# Tuning a minibinder against Staphylococcus genomic island nu Sa alpha2

The target is a Staphylococcus protein annotated as genomic island nu Sa alpha2, possibly a single domain of it.

Target sequence: MVSEEEFRLLKQSITELAAKMGNNQLETYSVSLLFLEMEYGLESFDKIFTAFLRYTSERHSDDMNAEDLKVLIDKYNESNHEISDFMKNKIIIGFATNYIPSLGELATELQTDMICNGIKKENN

Starting minibinder, 88 residues: SAFSEKTVKILQEILKAIDEVLGFDPNDDSQVPTKAMQQLFSMAQNGDDSPESAELAADALEEEGGVDDPEKREELVERILEVFAEHR

Predicted complex (target, then binder):
């Protein structure tokens, strides 16, 4: 069994490697690492992933929208943590990058919106 | 992407087959078969289309309460293997 101290060091090591590979606030390199770091839990991960697979199964990429996916994230969040709109964007981007390529166009739109909102806040 | 488009398609078709065999409403998200999907994720990612692995997915569905009929269990295993065979 992995001790709590060993687990924390392992998690820290994975986080450091992911950052070197490009994980950041706009790029979700590993969505499973995001769930681990935020303590959303494996049950939430599995349910959200399966719900996303069902959602994308009957839709073309231009018929997908982020608000539908955010409803699914909220529905299947089994953790004690509220998931912010920003984190929901990161989750969608992460699933697009890691598992479901048909979400790629939507993920790009979300990344663009996140950049534009950051620019607007700085100019205000 | 960790999954190829082929892998995603396999998983989507198996999920559809599960819904059809078990009578799940795809619009009722409470019927998400998470344990079975974990086994299927592993199979699709590793290219493991053995009958033994498909049986493990069916076992997980029984544990989730989705399969209560031996004929439906057998049909599900056959549908899983058929989907993998169609995408070789």
């Amino acid at each position: 069994m992995v001790s709590e101290e060993e687990f924390r060091l392992l998690k820290q090591s994975i986080t450091e490697l992911a950052a070197k590979m490009g994980n950041n606030q706009l790029e979700t390199y590993s969505v499973s690492l995001l769930f681990l770091e935020m303590e959303y839990g494996l049950e939430s991960f599995d349910k959200i992933f399966t719900a996303f697979l069902r959602y994308t199964s009957e839709r073309h990429s231009d018929d997908m929208n982020a608000e539908d996916l955010k409803v699914l994230i909220d529905k299947y969040n089994e953790s004690n943590h509220e998931i912010s709109d920003f984190m929901k964007n990161k989750i969608i981007i992460g699933f697009a990058t890691n598992y479901i390529p048909s979400l790629g166009e939507l993920a790009t739109e979300l990344q663009t919106d996140m950049i534009c909102n950051g620019i607007k806040k700085e100019n205000n | 992407s960790a999954f190829s488009e082929k892998t995603v398609k396999i998983l989507q078709e198996i999920l559809k087959a599960i819904d059809e065999v078990l009578g799940f409403d795809p619009n009722d998200d409470s019927q998400v078969p998470t344990k079975a999907m974990q086994q299927l994720f592993s199979m699709a990612q590793n290219g493991d289309d053995s009958p033994e692995s498909a049986e493990l997915a069916a076992d997980a569905l029984e544990e989730e309460g989705g399969v209560d009929d031996p004929e439906k269990r057998e049909e599900l295993v056959e549908r899983i293997l058929e989907v993998f065979a169609e995408h070789r």

Every structure and every shift in binding described here comes from computation, not experiment.

The site is mostly helical. The target's F49, L53 and Y99 offer nonpolar surface, with T50 and Y76 nearby and charges supplied by D46, K47 and R54. The binder meets them with its opening loop, its first two helices and the loop connecting those helices. Each candidate makes one edit to the baseline, the best design so far.

## 1. T34K

Binder T34, in helix 2, rests against target D46. Changing it to lysine is expected to hurt, and the edit is dropped. The candidate has no reliable bound model, so contacts cannot explain why. Placing a positive charge near an aspartate does not guarantee a gain.

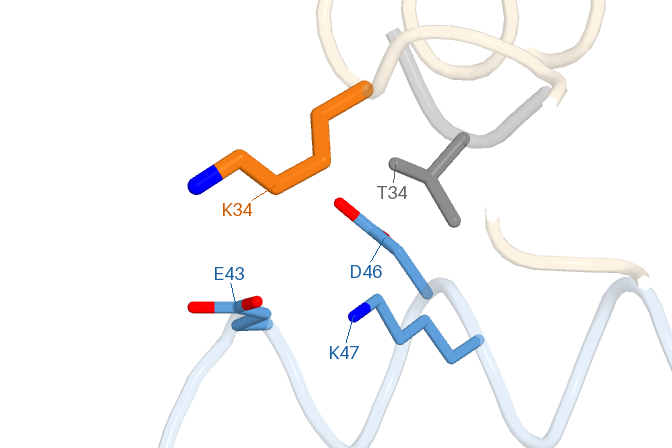
T34K beside target E43, D46 and K47, with the old side chain in gray, the new one in orange and target residues in blue. Each close-up shows one of several predicted models, with close polar atoms joined by dashes; the discussion ignores those that don't recur across predictions.

## 2. L15R

Arginine replaces binder L15, which lies in helix 1 against target T50, L53 and R54. The candidate scores far below the baseline and cannot be placed on the target with confidence. A likely cause is that a positive charge suits neither nonpolar L53 nor the like-charged R54.

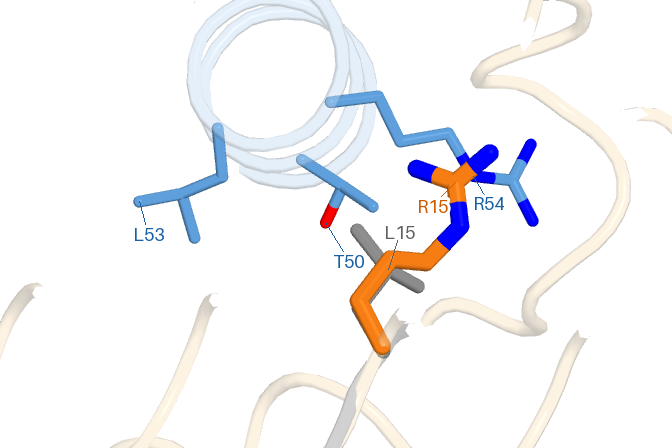
L15R laid onto the baseline's pose, with target T50, L53 and R54.

## 3. T34S

Serine trims a methyl group from binder T34, the neighbor of target D46. The calculation favors this edit, and it joins the baseline.

S34 keeps the contact and adds a hydrogen bond to D46, perhaps because its hydroxyl can orient more freely. Elsewhere, binder L11 gains target L53, while binder L15, D29 and V32 lose their packing against target R54, K75 and T50, respectively.

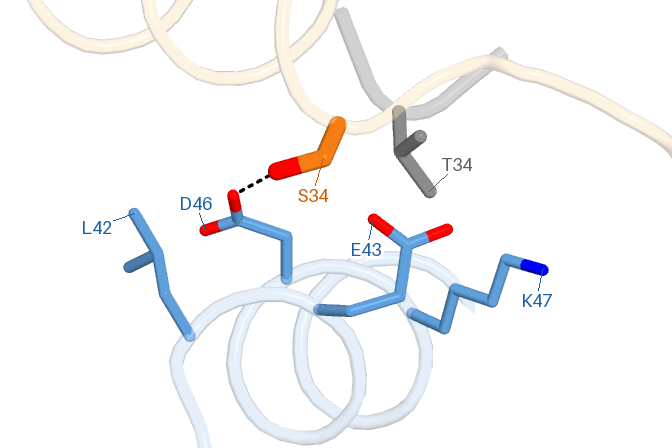
T34S with target L42, E43, D46 and K47.

## 4. S34V

Binder S34, hydrogen-bonded to target D46, becomes valine. This scores below the baseline, so serine stays. V34 touches target D46 and K47, and binder F41 picks up target L53, but valine has no hydroxyl. The added packing apparently fails to repay the lost hydrogen bond.

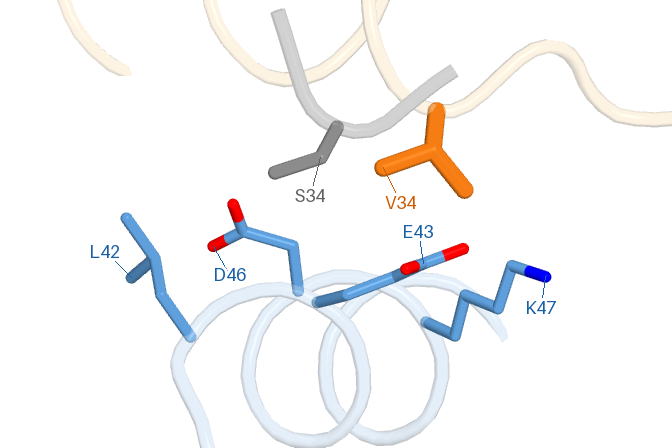
S34V with target L42, E43, D46 and K47.

## 5. E5A

In helix 1, binder E5 leans on target P101. Shortening it to alanine scores about level with the baseline, which keeps E5. A5 makes no consistent contact with the target, suggesting that the touch on P101 contributes little.

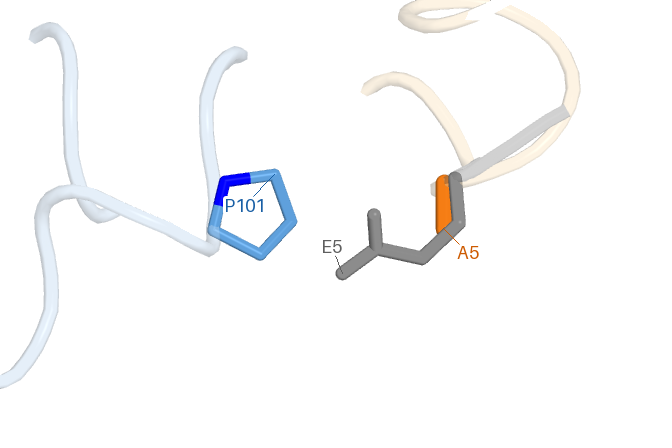
E5A beside target P101.

## 6. S30F

Phenylalanine replaces binder S30, a connecting-loop residue that only grazes target R54 and Y76. The edit is disfavored by the calculation. F30 merely brushes R54, although binder Q31 now reaches target K47 and Y76. The large ring probably finds too little surface to bury itself against.

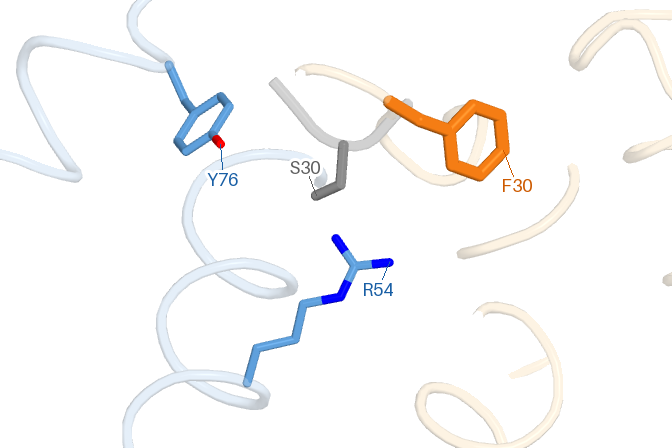
S30F near target R54 and Y76.

## 7. Q12I

Binder Q12, in helix 1, sits against target L53 and S57 and hydrogen-bonds to target T56 and the L53 backbone. Isoleucine here is expected to hurt badly, and no dependable bound arrangement emerges. Its side chain cannot form glutamine's hydrogen bonds, which may be what holds this helix in position.

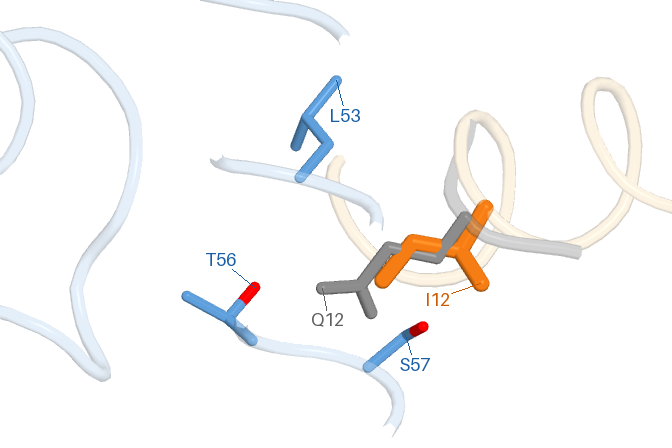
Q12I with target L53, T56 and S57.

## 8. F41Y

Tyrosine adds a hydroxyl to binder F41, which meets target F49 from helix 2. The calculation shows no clear preference, and the baseline is unchanged. Y41 also meets F49, so the ring seems to do the same job with or without the hydroxyl.

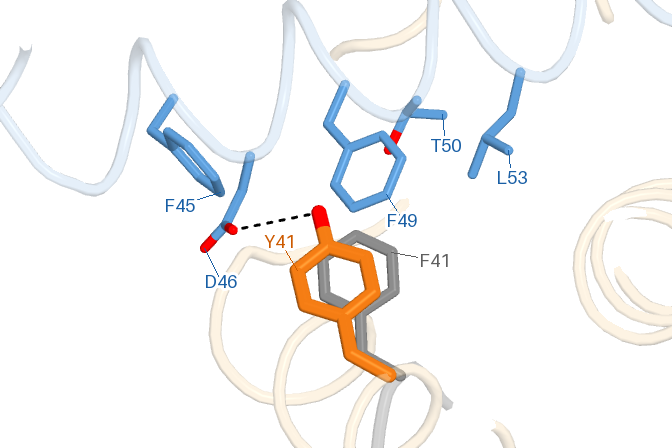
F41Y among target F45, D46, F49, T50 and L53.

## 9. M37Q

Binder M37, lying against target D46 and T50 from helix 2, becomes glutamine. The candidate scores below the baseline.

Q37 only skims target D46, F49 and T50. Binder A2 and Q38 lose packing against target N98 and D46, respectively, although the connecting loop gains contacts with target R54 and Y76. A polar amide probably fills this space less well than methionine's greasy chain.

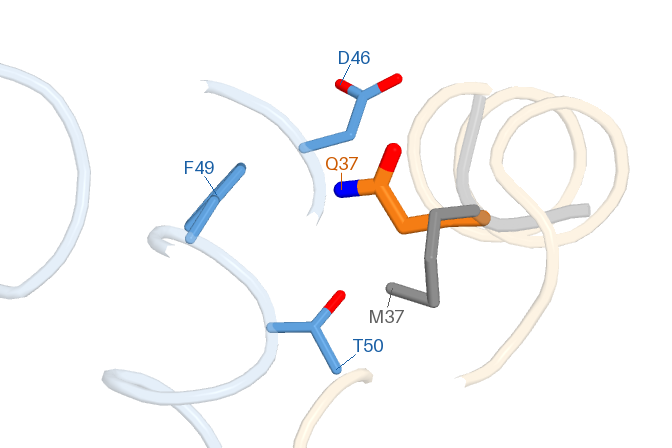
M37Q with target D46, F49 and T50.

## 10. D19W

Binder D19 forms a salt bridge from helix 1 to target R54. Swapping in tryptophan is expected to hurt. W19 still lies against the arginine, but the charge pairing is gone, and ring packing appears to be a poor substitute.

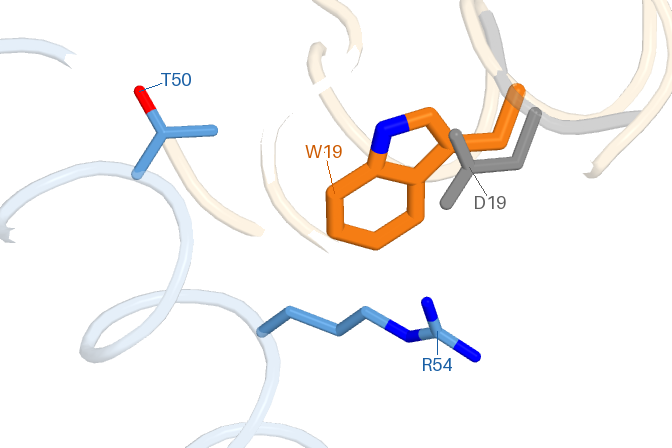
D19W beside target T50 and R54.

## 11. S30Y

This candidate puts tyrosine at binder S30, which lightly touches target R54 and Y76. The calculation disfavors it. The Y30 backbone hydrogen-bonds to R54, while binder Q31 gains a hydrogen bond to target K47 and packing against K47 and Y76. These gains do not explain the result, though together with S30F it suggests that aromatic bulk is unwelcome here.

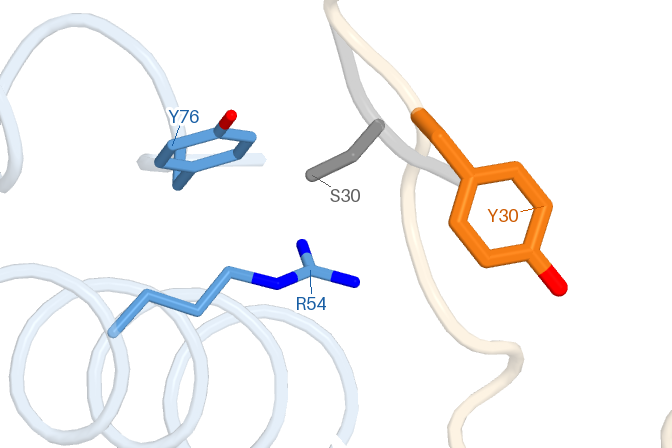
S30Y near target R54 and Y76.

## 12. L11P

Proline replaces binder L11, which contacts target L53 from helix 1. The result scores far below the baseline, with no trustworthy model of the complex. Proline lacks the backbone NH that a helix uses for hydrogen bonding, so it may distort the segment that also carries binder Q12 and L15.

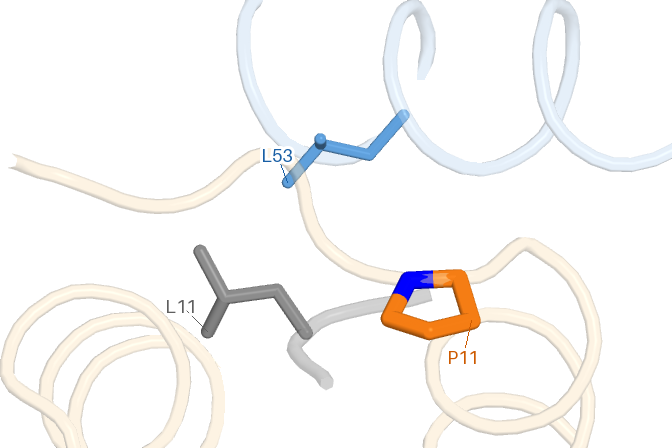
L11P laid onto the baseline's pose, beside target L53.

## 13. D29Y

Binder D29, in the connecting loop, makes only glancing contact with target Y76. Changing it to tyrosine is disfavored by the calculation. Y29 spreads across target A51, R54, L72 and Y76, and its backbone hydrogen-bonds to Y76. The richer contacts do not account for the outcome; fitting the ring may strain the loop.

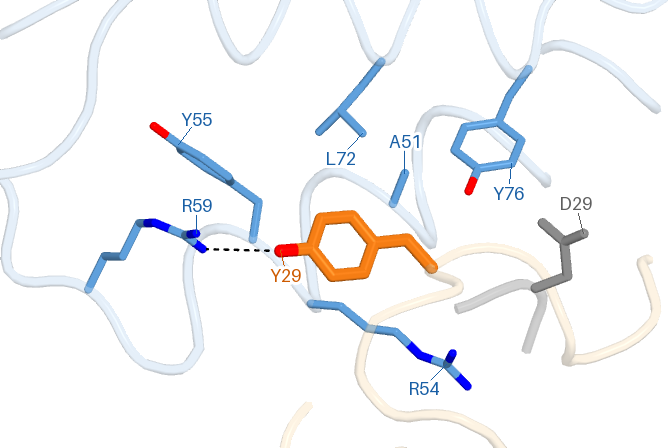
D29Y with the old binder laid onto the new pose, showing target A51, R54, L72 and Y76.

## 14. L11F

Binder L11, next to target L53, becomes phenylalanine. This edit is expected to hurt a great deal. F11 still touches L53, but binder F3 loses its contact with target F49. The larger ring may disturb how helix 1 sits, though the contacts alone hardly explain so large a drop.

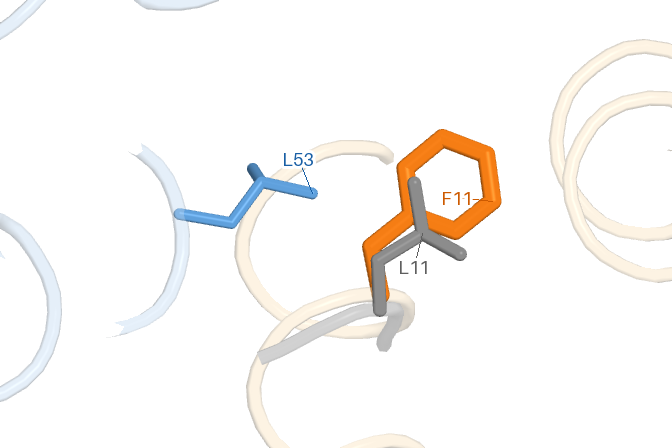
L11F beside target L53.

## 15. D29S

Serine takes the place of binder D29, which just brushes target Y76. The candidate scores above the baseline and replaces it.

S29 nestles among target K47, T50, A51 and Y76. Its hydroxyl hydrogen-bonds to the K47 backbone, and its own backbone bonds to Y76. Binder K16 and the binder N27 backbone gain hydrogen bonds to target S57 and Y76, respectively, while binder F3 loses target F49. A small, neutral side chain probably lets the loop settle closer.

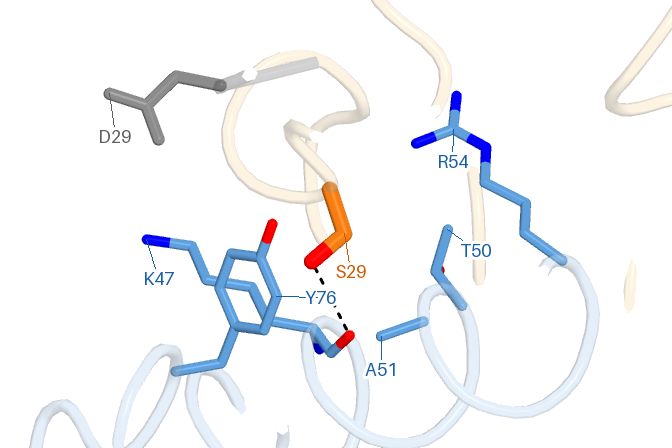
D29S with the old binder laid onto the new pose, showing target K47, T50, A51, R54 and Y76.

## 16. F41M

Binder F41, now resting against target F49 and Y99, becomes methionine. The edit is expected to help and is carried forward. M41 keeps the same partners, and binder K16 loses its hydrogen bond to target S57, so no new contact explains the gain. A flexible chain may simply fit these aromatic residues better than a rigid ring does.

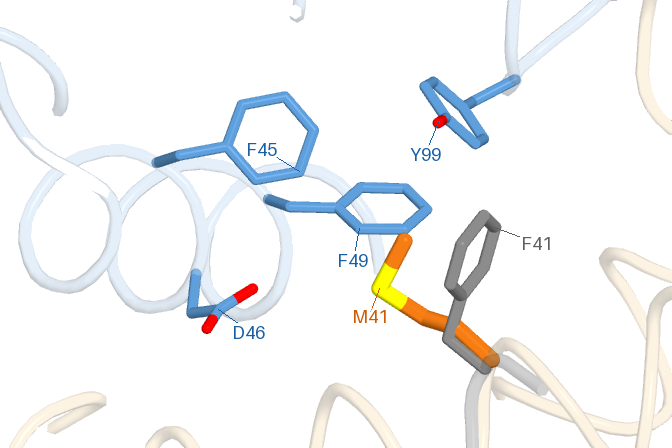
F41M among target F45, D46, F49 and Y99.

## 17. D28E

Binder D28, in the connecting loop, hydrogen-bonds through its backbone to target R54. Lengthening it to glutamate scores below the baseline, so aspartate stays. E28 retains both the charge and the backbone bond, leaving the difference unexplained by contacts.

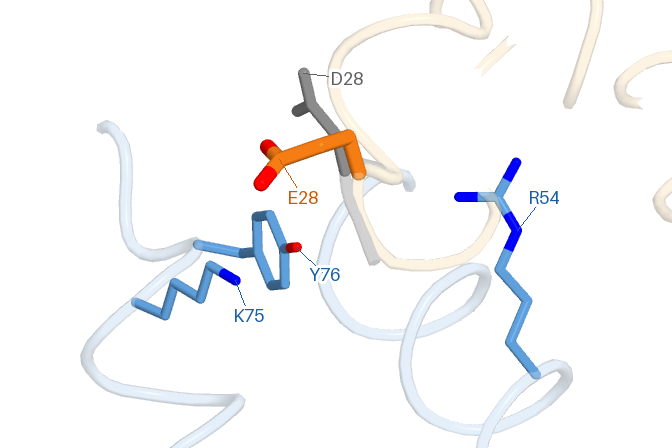
D28E near target R54, K75 and Y76.

## 18. S34W

Tryptophan replaces binder S34, which touches and hydrogen-bonds to target D46. The edit is expected to make little difference and is not kept.

W34 lies against target E43 and K47 instead. The connecting loop gains contacts with target R54 and K75, but binder S29 lets go of K47 and binder N27 loses its bond to target Y76. The gains and losses may roughly cancel.

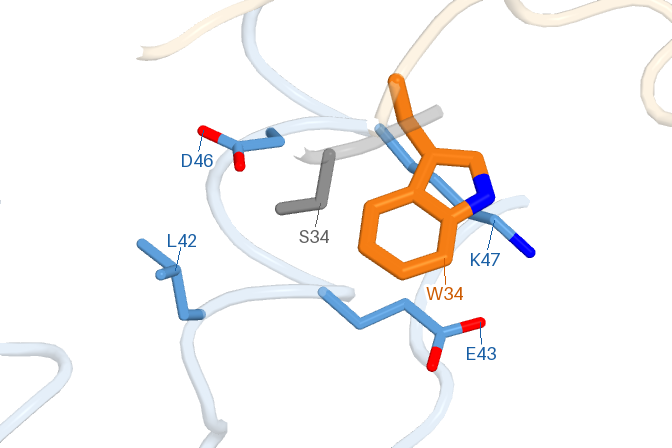
S34W with target L42, E43, D46 and K47.

## 19. A2H

In the opening loop, binder A2 scarcely reaches target T97 and N98. Histidine here scores about even with the baseline, and alanine remains. H2 hydrogen-bonds to the T97 backbone, but at the edge of the interface such a bond may only replace one made with water.

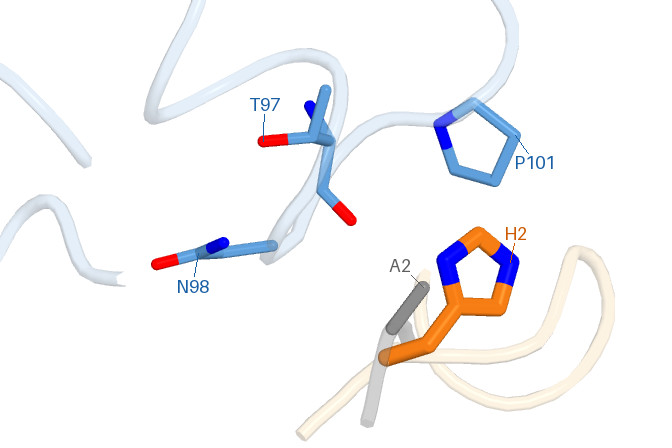
A2H near target T97, N98 and P101.

## The best design

The best design of the series carries T34S, D29S and F41M. It scores far above the starting design, and its interface is predicted with confidence.

Final sequence: SAFSEKTVKILQEILKAIDEVLGFDPNDSSQVPSKAMQQLMSMAQNGDDSPESAELAADALEEEGGVDDPEKREELVERILEVFAEHR

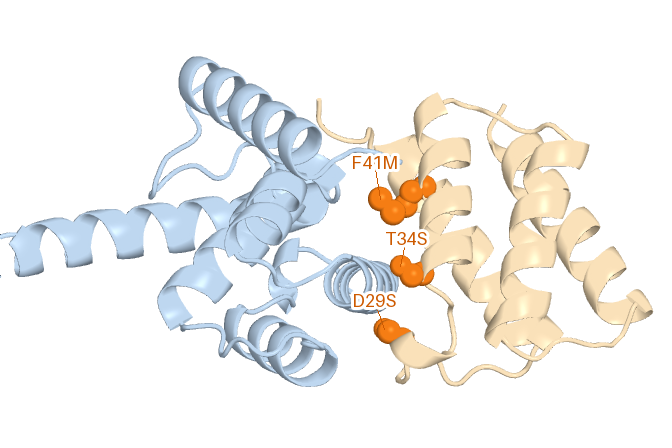
The final complex, with the target in pale blue, the binder in pale orange and the side chains changed by D29S, T34S and F41M as orange spheres.

## What this target wants from a binder

On binder helix 1, the predictions favor leucines at 11 and 15 against target L53, a glutamine at 12 that hydrogen-bonds to target T56 and the L53 backbone, and an acid at 19 paired with target R54. The largest predicted losses come from proline or phenylalanine at 11, isoleucine at 12 and arginine at 15.

On helix 2, they favor flexible, nonpolar methionines at binder positions 37 and 41, both of which meet target F49 in the final model. Binder S34 and Q38 hydrogen-bond to target D46. Position 34 tolerates tryptophan, which finds other contacts, but threonine, valine and lysine are less favored.

The connecting loop engages target R54, K75 and Y76 largely through its backbone. Here the predictions favor short side chains: aspartate at binder position 28 and serines at 29 and 30. Aromatic rings at 29 or 30 are expected to hurt even when they add contacts.

Near the binder's N terminus, F3 lies against target F49 and Y99 in the final model and pairs its backbone with target N98, though no edit tests it. Binder positions 2 and 5 appear more forgiving, with little predicted change from the edits tried there.